The target is a putative quinol monooxygenase from Phenylobacterium sp.: MLIVTGSVTARPDTFEALREAALAHTRRSRAEPGCLKHSVHVDCEDPLTLFFYEEWADRAALDAHFAVPESLDYMKIARDLAASGSKIRILPIIPRD

The starting design is a 73-residue minibinder: SEEELTKATGKRALKVLALAGEIGGIDDNRVFEYYMQLVDAKTEAEMDKILKKALKWLRREKRKYERRLAAAQ

Co-folded model of the target and the binder:
């Protein structure tokens, strides 16, 4: 299992558009094979920042996710609407059992 | 085709992001810039040039990180 986290900070005038795009991206991603969890959250201390929490079954599922055209389109939208650069982290976990 | 380029981008992007995830304190903005350069590339040859630069930088940063961990003991 792989954990992916991401964050993006909108400008005041782009937050709503970015929030809607992020929600659509999360909802679409949940339907992908091997997506165990995909969620997006507003940062309580910075209401312009969206935080993503994702769990993917294996490397192959995550490879496929990065190959989805709509996922790449979301990344382009996020770049255009963000106040600054985004963060993406892929975290291995300690295996269970 | 566009589908083939998207797959090629995804493979290379994952290599960049996976290595970056091993490095504490990595410059997240620069990681994202390399990722978006891969997304914007129009040929696999361009992607490979970007990937080579990104991996060279990340390997150097990983060595720096490992030295910081060793020095903190």
């Amino acid at each position: 299992m792989l954990i992916v986290t991401g964050s993006v900070t909108a400008r005041p005038d782009t937050f709503e558009a970015l929030r809607e795009a992020a929600l659509a991206h999360t909802r679409r991603s949940r339907a992908e094979p091997g997506c165990l969890k995909h969620s997006v959250h507003v940062d309580c201390e910075d209401p312009l920042t969206l935080f993503f929490y994702e769990e993917w079954a294996d490397r192959a599922a995550l490879d496929a996710h990065f190959a989805v055209p709509e996922s790449l389109d979301y990344m382009k939208i996020a770049r255009d609407l963000a106040a600054s650069g985004s963060k993406i982290r892929i975290l291995p976990i300690i295996p269970r059992d | 085709s566009e589908e083939e380029l998207t797959k090629a981008t995804g493979k290379r992007a994952l290599k960049v992001l996976a290595l970056a995830g091993e490095i504490g304190g990595i410059d997240d903005n620069r990681v994202f810039e390399y990722y978006m350069q891969l997304v914007d590339a129009k040929t696999e040859a361009e992607m490979d040039k970007i990937l080579k630069k990104a991996l060279k930088w990340l390997r150097r940063e990983k060595r720096k990180y490992e030295r910081r961990l060793a020095a903190a003991q």

The site spans a helical stretch of the target, from R59 to R79, and a neighboring strand carrying I88 and I90. From the binder's first helix, T6, T9, L14 and L17 contact a surface that includes target F66, A67 and L72. From its second, F32, Y35 and M36 cover target M75, while D28 and D40 form salt bridges with target R89 and R79. All structures and effects below come from a prediction model, and real binding may differ.

The first design, L17Y+Y35D+V39Q, scores far below the start. Binder L17 and Y35 both lie against target F66 and I88, and V39 touches target K76. After the mutations, the model cannot place the binder reliably. Trading an aromatic ring for a charge beside hydrophobic residues is a plausible cause, but the other mutations may contribute.

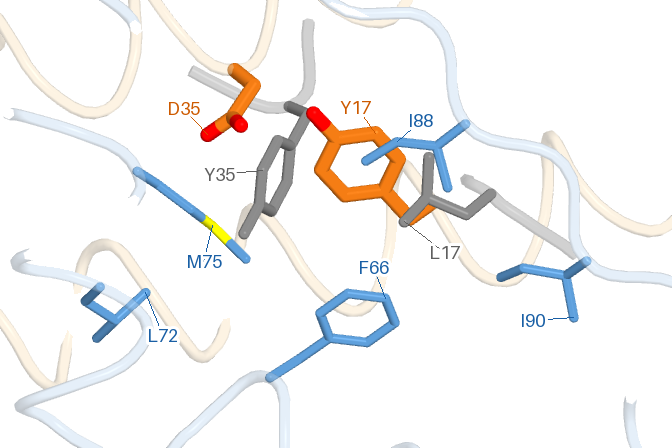
L17Y and Y35D near target F66, M75 and I88, with old side chains in gray, new ones in orange and target residues in blue. Here and below, any dashes link polar atoms that lie close in one sampled model; the discussion ignores those that don't recur across predictions.

A18G is predicted to be neutral. This position in the binder's first helix only grazes target I90 with either residue, so the methyl group seems to add little. The start remains the running best.

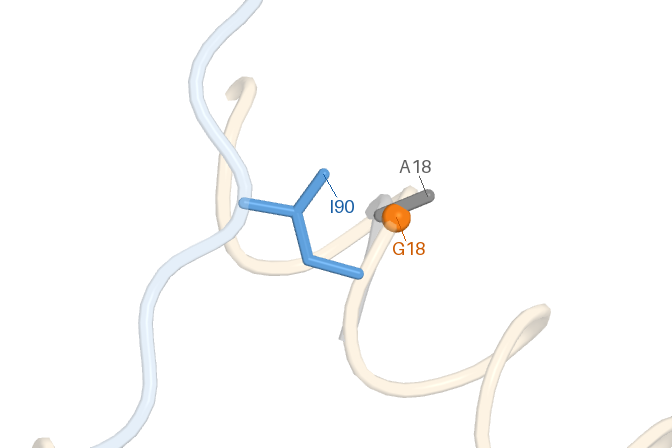
A18G beside target I90.

With I26Y, computed binding goes up, making this the running best. The binder loop residue itself hardly reaches the target, brushing R89 before and I90 after, but the whole pose shifts. Binder Y35 gains a hydrogen bond to the backbone of target F66, and the backbone of L17 gains one to target R59. Binder L14 leaves R59 and meets A67, which T6 and K7 release. The benefit probably comes from this new seating.

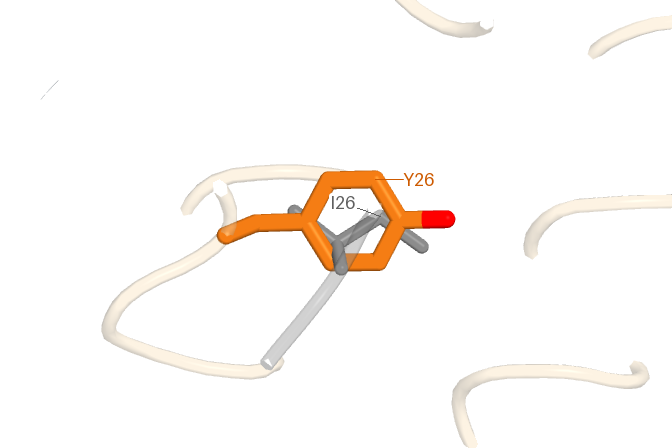
I26Y, with the old binder overlaid on the new pose and no target residue close enough to draw.

Adding G10A makes predicted binding much weaker. Binder G10, in the first helix, barely reaches target A67 and L72. The new methyl group rests on A67, and the pose moves: binder T9 and Y35 lose L72, and L14 loses A67. New contacts with target M75, R79 and R89 apparently do not compensate. In this background, even a small addition seems to disturb the fit.

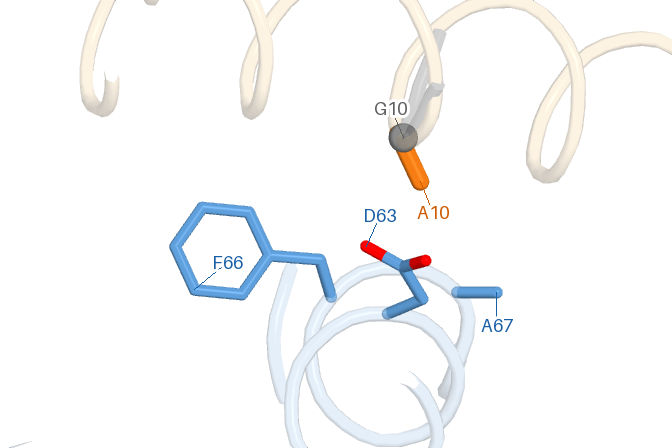
G10A near target D63, F66 and A67, with the old binder overlaid on the new pose.

G10R+L14I+D40E is expected to reduce affinity sharply, and it yields no reliable pose. Arginine puts a long, charged side chain where glycine sits close to target A67 and L72, so crowding is a reasonable suspect. However, L14I also reshapes a contact with target D63 and A67, and D40E lengthens the salt-bridge partner of target R79.

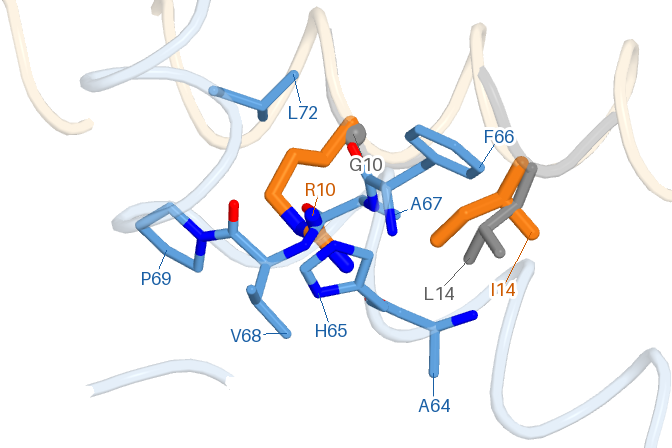
G10R and L14I near target F66, A67 and L72, with the variant overlaid on the earlier pose.

A18K+Y26I+F32M+A45K scores above the running best and replaces it. In the second helix, binder F32 touches only target I88 at this stage, whereas M32 reaches both F66 and I88. A flexible methionine may fit between them better than a rigid ring, though no design tests it alone. Binder K18 stays marginal to target D63, neither I26 nor K45 holds a contact, and V39 loses target M75. Since position 26 is isoleucine again, the tyrosine is evidently dispensable here.

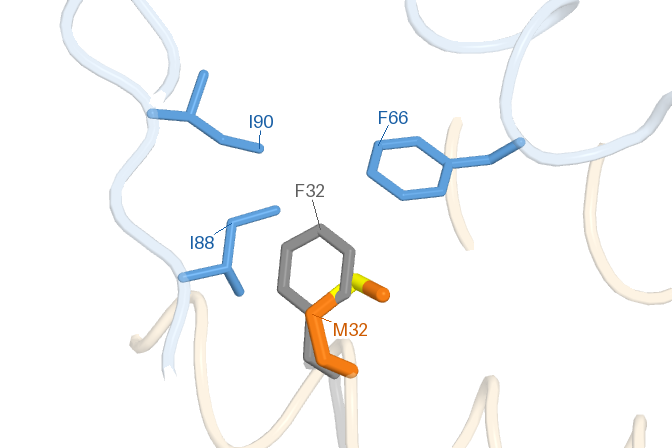
F32M beside target F66, I88 and I90.

Computed binding drops steeply with G10N+L17M+A20R+G21H, and the model finds no dependable placement. All these mutations lie in the first helix. Binder L17 had rested on target D63 and F66, G10 near A67, and A20 and G21 just within reach of R59. Larger residues at the glycines could crowd the interface, and R20 could repel target R59, but these effects cannot be separated.

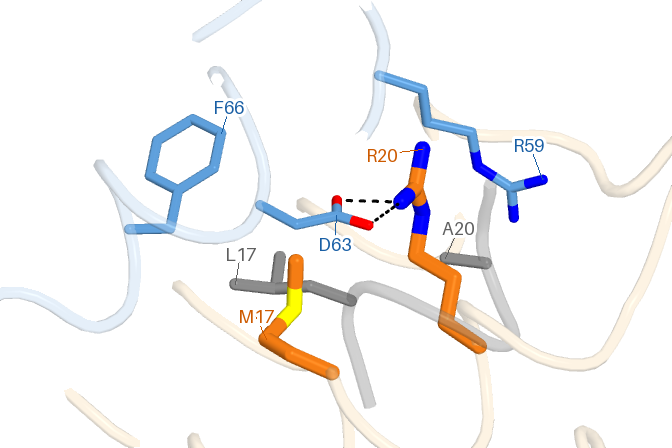
L17M and A20R near target R59, D63 and F66.

D28N+M32E+D40Q+K42H is predicted to be strongly deleterious. Binder D28 contacts target I90 and hydrogen-bonds to its backbone, while N28 barely reaches it. E32 keeps target I88 but loses F66, bringing a charge into a hydrophobic patch. Q40 still touches target R79 but, being neutral, cannot form the salt bridge. Position 42 makes no steady contact either way, so the losses at the other positions are the likelier causes.

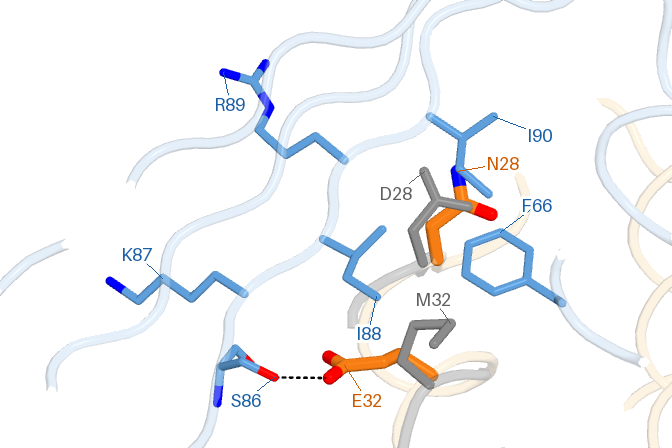
M32E and D28N near target F66, I88 and I90.

T6L+L17Y+G21Y also falls far below the running best. Binder L6 keeps the threonine's contacts with target P69 and L72. Y17 retains F66 and the backbone bond to R59 but loses D63, and Y21 reaches target L2, R59 and P92. Binder D28 and N29 gain contacts along the strand, yet L14 loses target A67 and M32 loses F66. The bulky rings may buy peripheral contact at the expense of the central fit.

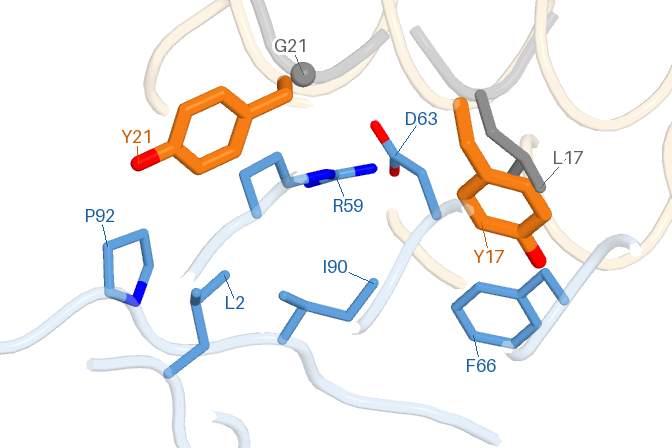
L17Y and G21Y among target L2, R59, D63, F66 and P92.

A13V is expected to enhance affinity and becomes the running best. Alanine at this first-helix position has no steady contact, whereas valine reaches target A67, with no other contact changing. A slightly larger hydrophobic side chain appears to fill spare room over the small target residue without displacing its neighbors.

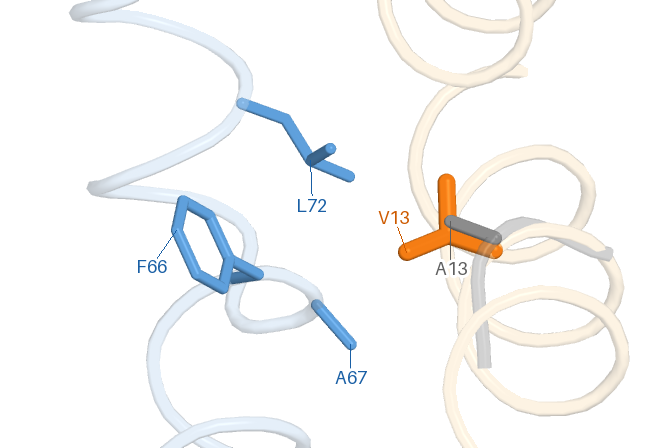
A13V near target F66, A67 and L72.

E22K leaves predicted binding about where it was and is not kept. Neither residue at this first-helix position holds a target contact, which may explain why reversing the charge matters so little. Binder D28 loses its hydrogen bond to the backbone of target I90 at no evident cost.

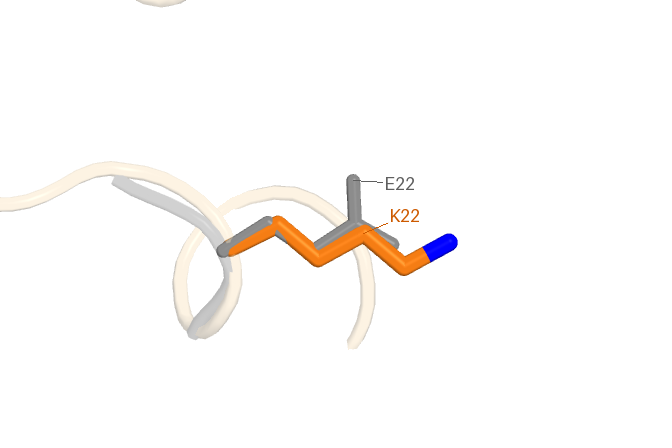
E22K, with no target residue close enough to draw.

With G10A+E22K+R30K, predicted binding is stronger, and all three mutations pass into the running best. Binder A10 rests on target A67, this time without a shift in pose. K22 and K30 make no steady contact, and the D28 bond to target I90 is again lost. The alanine is a tempting explanation, but it is not isolated here, and alone it scored much worse in an earlier background. Intervening mutations such as A13V or F32M may have changed how the methyl group is accommodated.

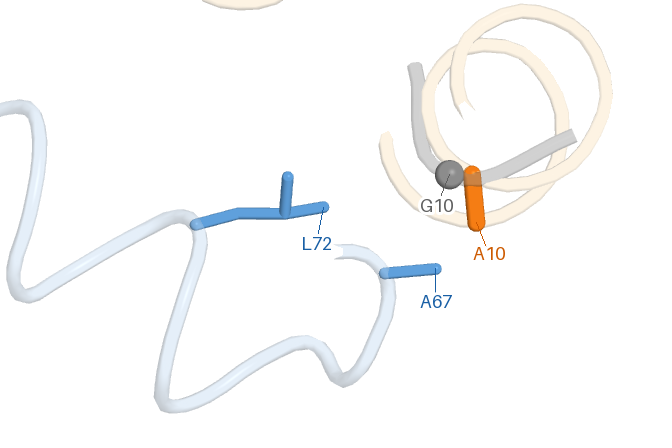
G10A beside target A67 and L72.

T6W+T9G+K18Y+Y35W sends computed binding far down. Binder W6 spreads from target P69 onto A67 and L72, while A10 and V13 both lose A67. G9 gives up target L72, and glycine may also destabilize the helix. W35 preserves the tyrosine's contacts, Y18 remains marginal to target D63, and V39 moves from target K76 to L72. One reading is that W6 takes over A67 from smaller residues that suit it better.

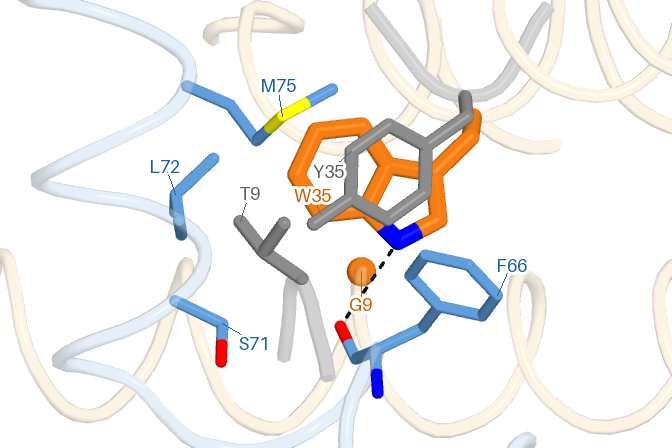
Y35W and T9G near target F66, L72 and M75.

T9V+K11E+Y35L+M36Y scores level with the running best and is not carried forward. Binder V9 keeps target L72, and position 11 stays out of contact. L35 retains target F66 and M75 but loses L72 and the hydrogen bond to the F66 backbone. Y36 holds M75 and R79 and adds a hydrogen bond to target S86. Binder V13 also gains F66, and V39 gains L72 and M75. Gains and losses may cancel, so the Y35 hydrogen bond looks replaceable when hydrophobic cover remains.

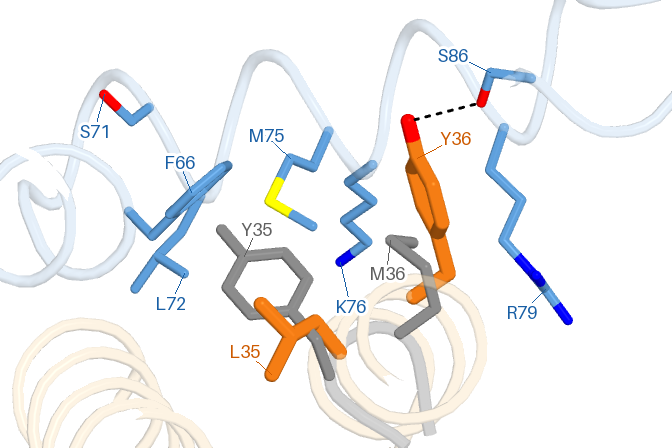
M36Y and Y35L near target F66, M75, R79 and S86.

Predicted binding is weaker with T9V+L17N+D28M, and the pose shifts. Binder N17 hydrogen-bonds to the backbone of target D63 and touches A67, but lets go of F66, which M28 now reaches alongside I90. V9 loses target L72, and binder T6, A10 and L14 lose P69, A67 and D63, respectively. The backbones of binder A20 and I23 bond to target R59 instead of L17. These new polar contacts seem not to repay the disrupted packing of the first helix.

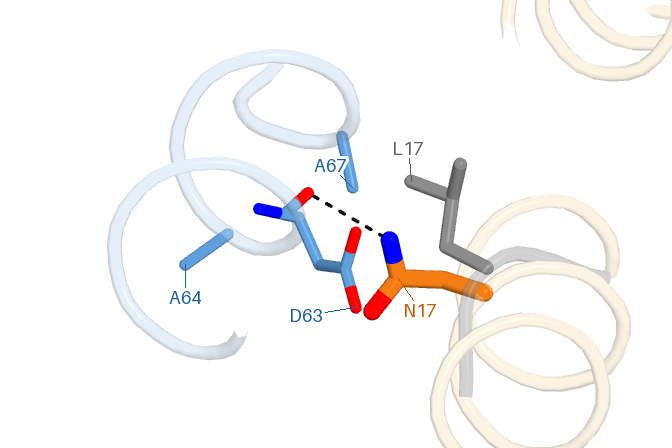
L17N near target D63, A64 and A67, with the old binder overlaid on the new pose.

G21L is expected to reduce affinity greatly. Binder G21 only skims target R59, while leucine presses against it, and the L17 backbone bond to R59 disappears. Binder D28 also loses target I90, and N29 loses its hydrogen bond to the I88 backbone. Bulk here probably props the binder away from the target, which would also fit the poor designs containing H21 and Y21.

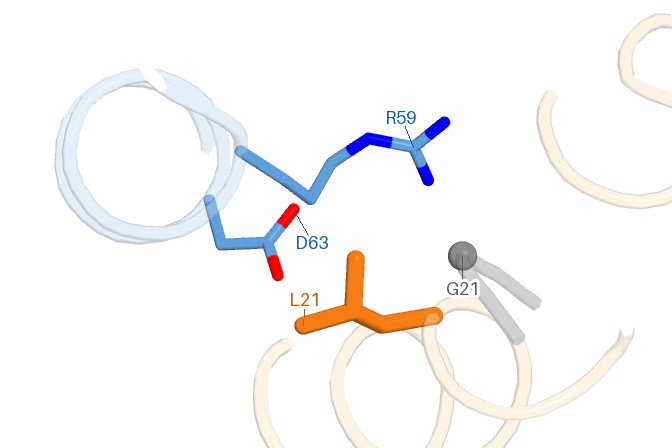
G21L beside target R59 and D63.

The best design overall is the one produced by G10A+E22K+R30K: SEEELTKATAKRVLKVLKLAGKIGGIDDNKVMEYYMQLVDAKTEKEMDKILKKALKWLRREKRKYERRLAAAQ

It differs from the start by G10A+A13V+A18K+E22K+R30K+F32M+A45K. Its predicted binding is much stronger, and its interface is modelled with confidence.

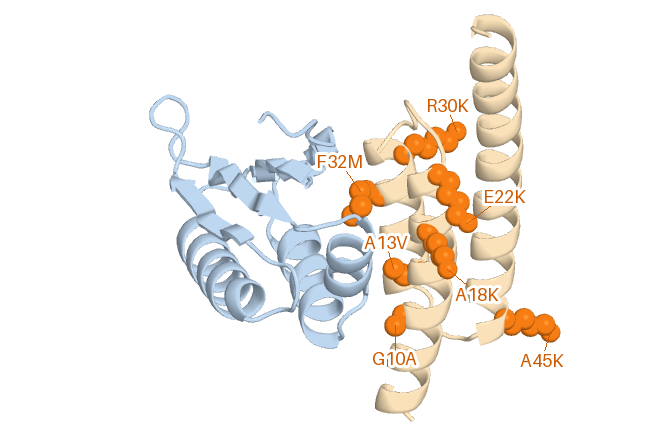
The final complex, with the target in pale blue, the binder in pale orange and side chains that differ from the start as orange spheres.

For this target, the predictions favor hydrophobic cover of F66, M75 and I88, supplied by binder L17, M32, Y35 and M36. Position 35 tolerates leucine in combination with other mutations, whereas designs with an acid at 32 or 35 score poorly. Every design replacing L17 also scores lower, although none changes it alone. Target A67 suits compact nonpolar residues: V13 has the clearest support, L14 lies alongside, and the value of A10 depends on its background.

Around this center, the predictions favor keeping binder T6 on target P69, threonine or valine at 9 on L72, D28 by I90 and D40 paired with R79. The hydrogen bonds to target R59 and the I88 backbone also look worth preserving. They favor glycine at 21 and nothing larger than alanine at 10, while positions 18 and 22 appear more forgiving. Above all, they argue against bulk that gains a peripheral contact while loosening the fit around target F66 and A67.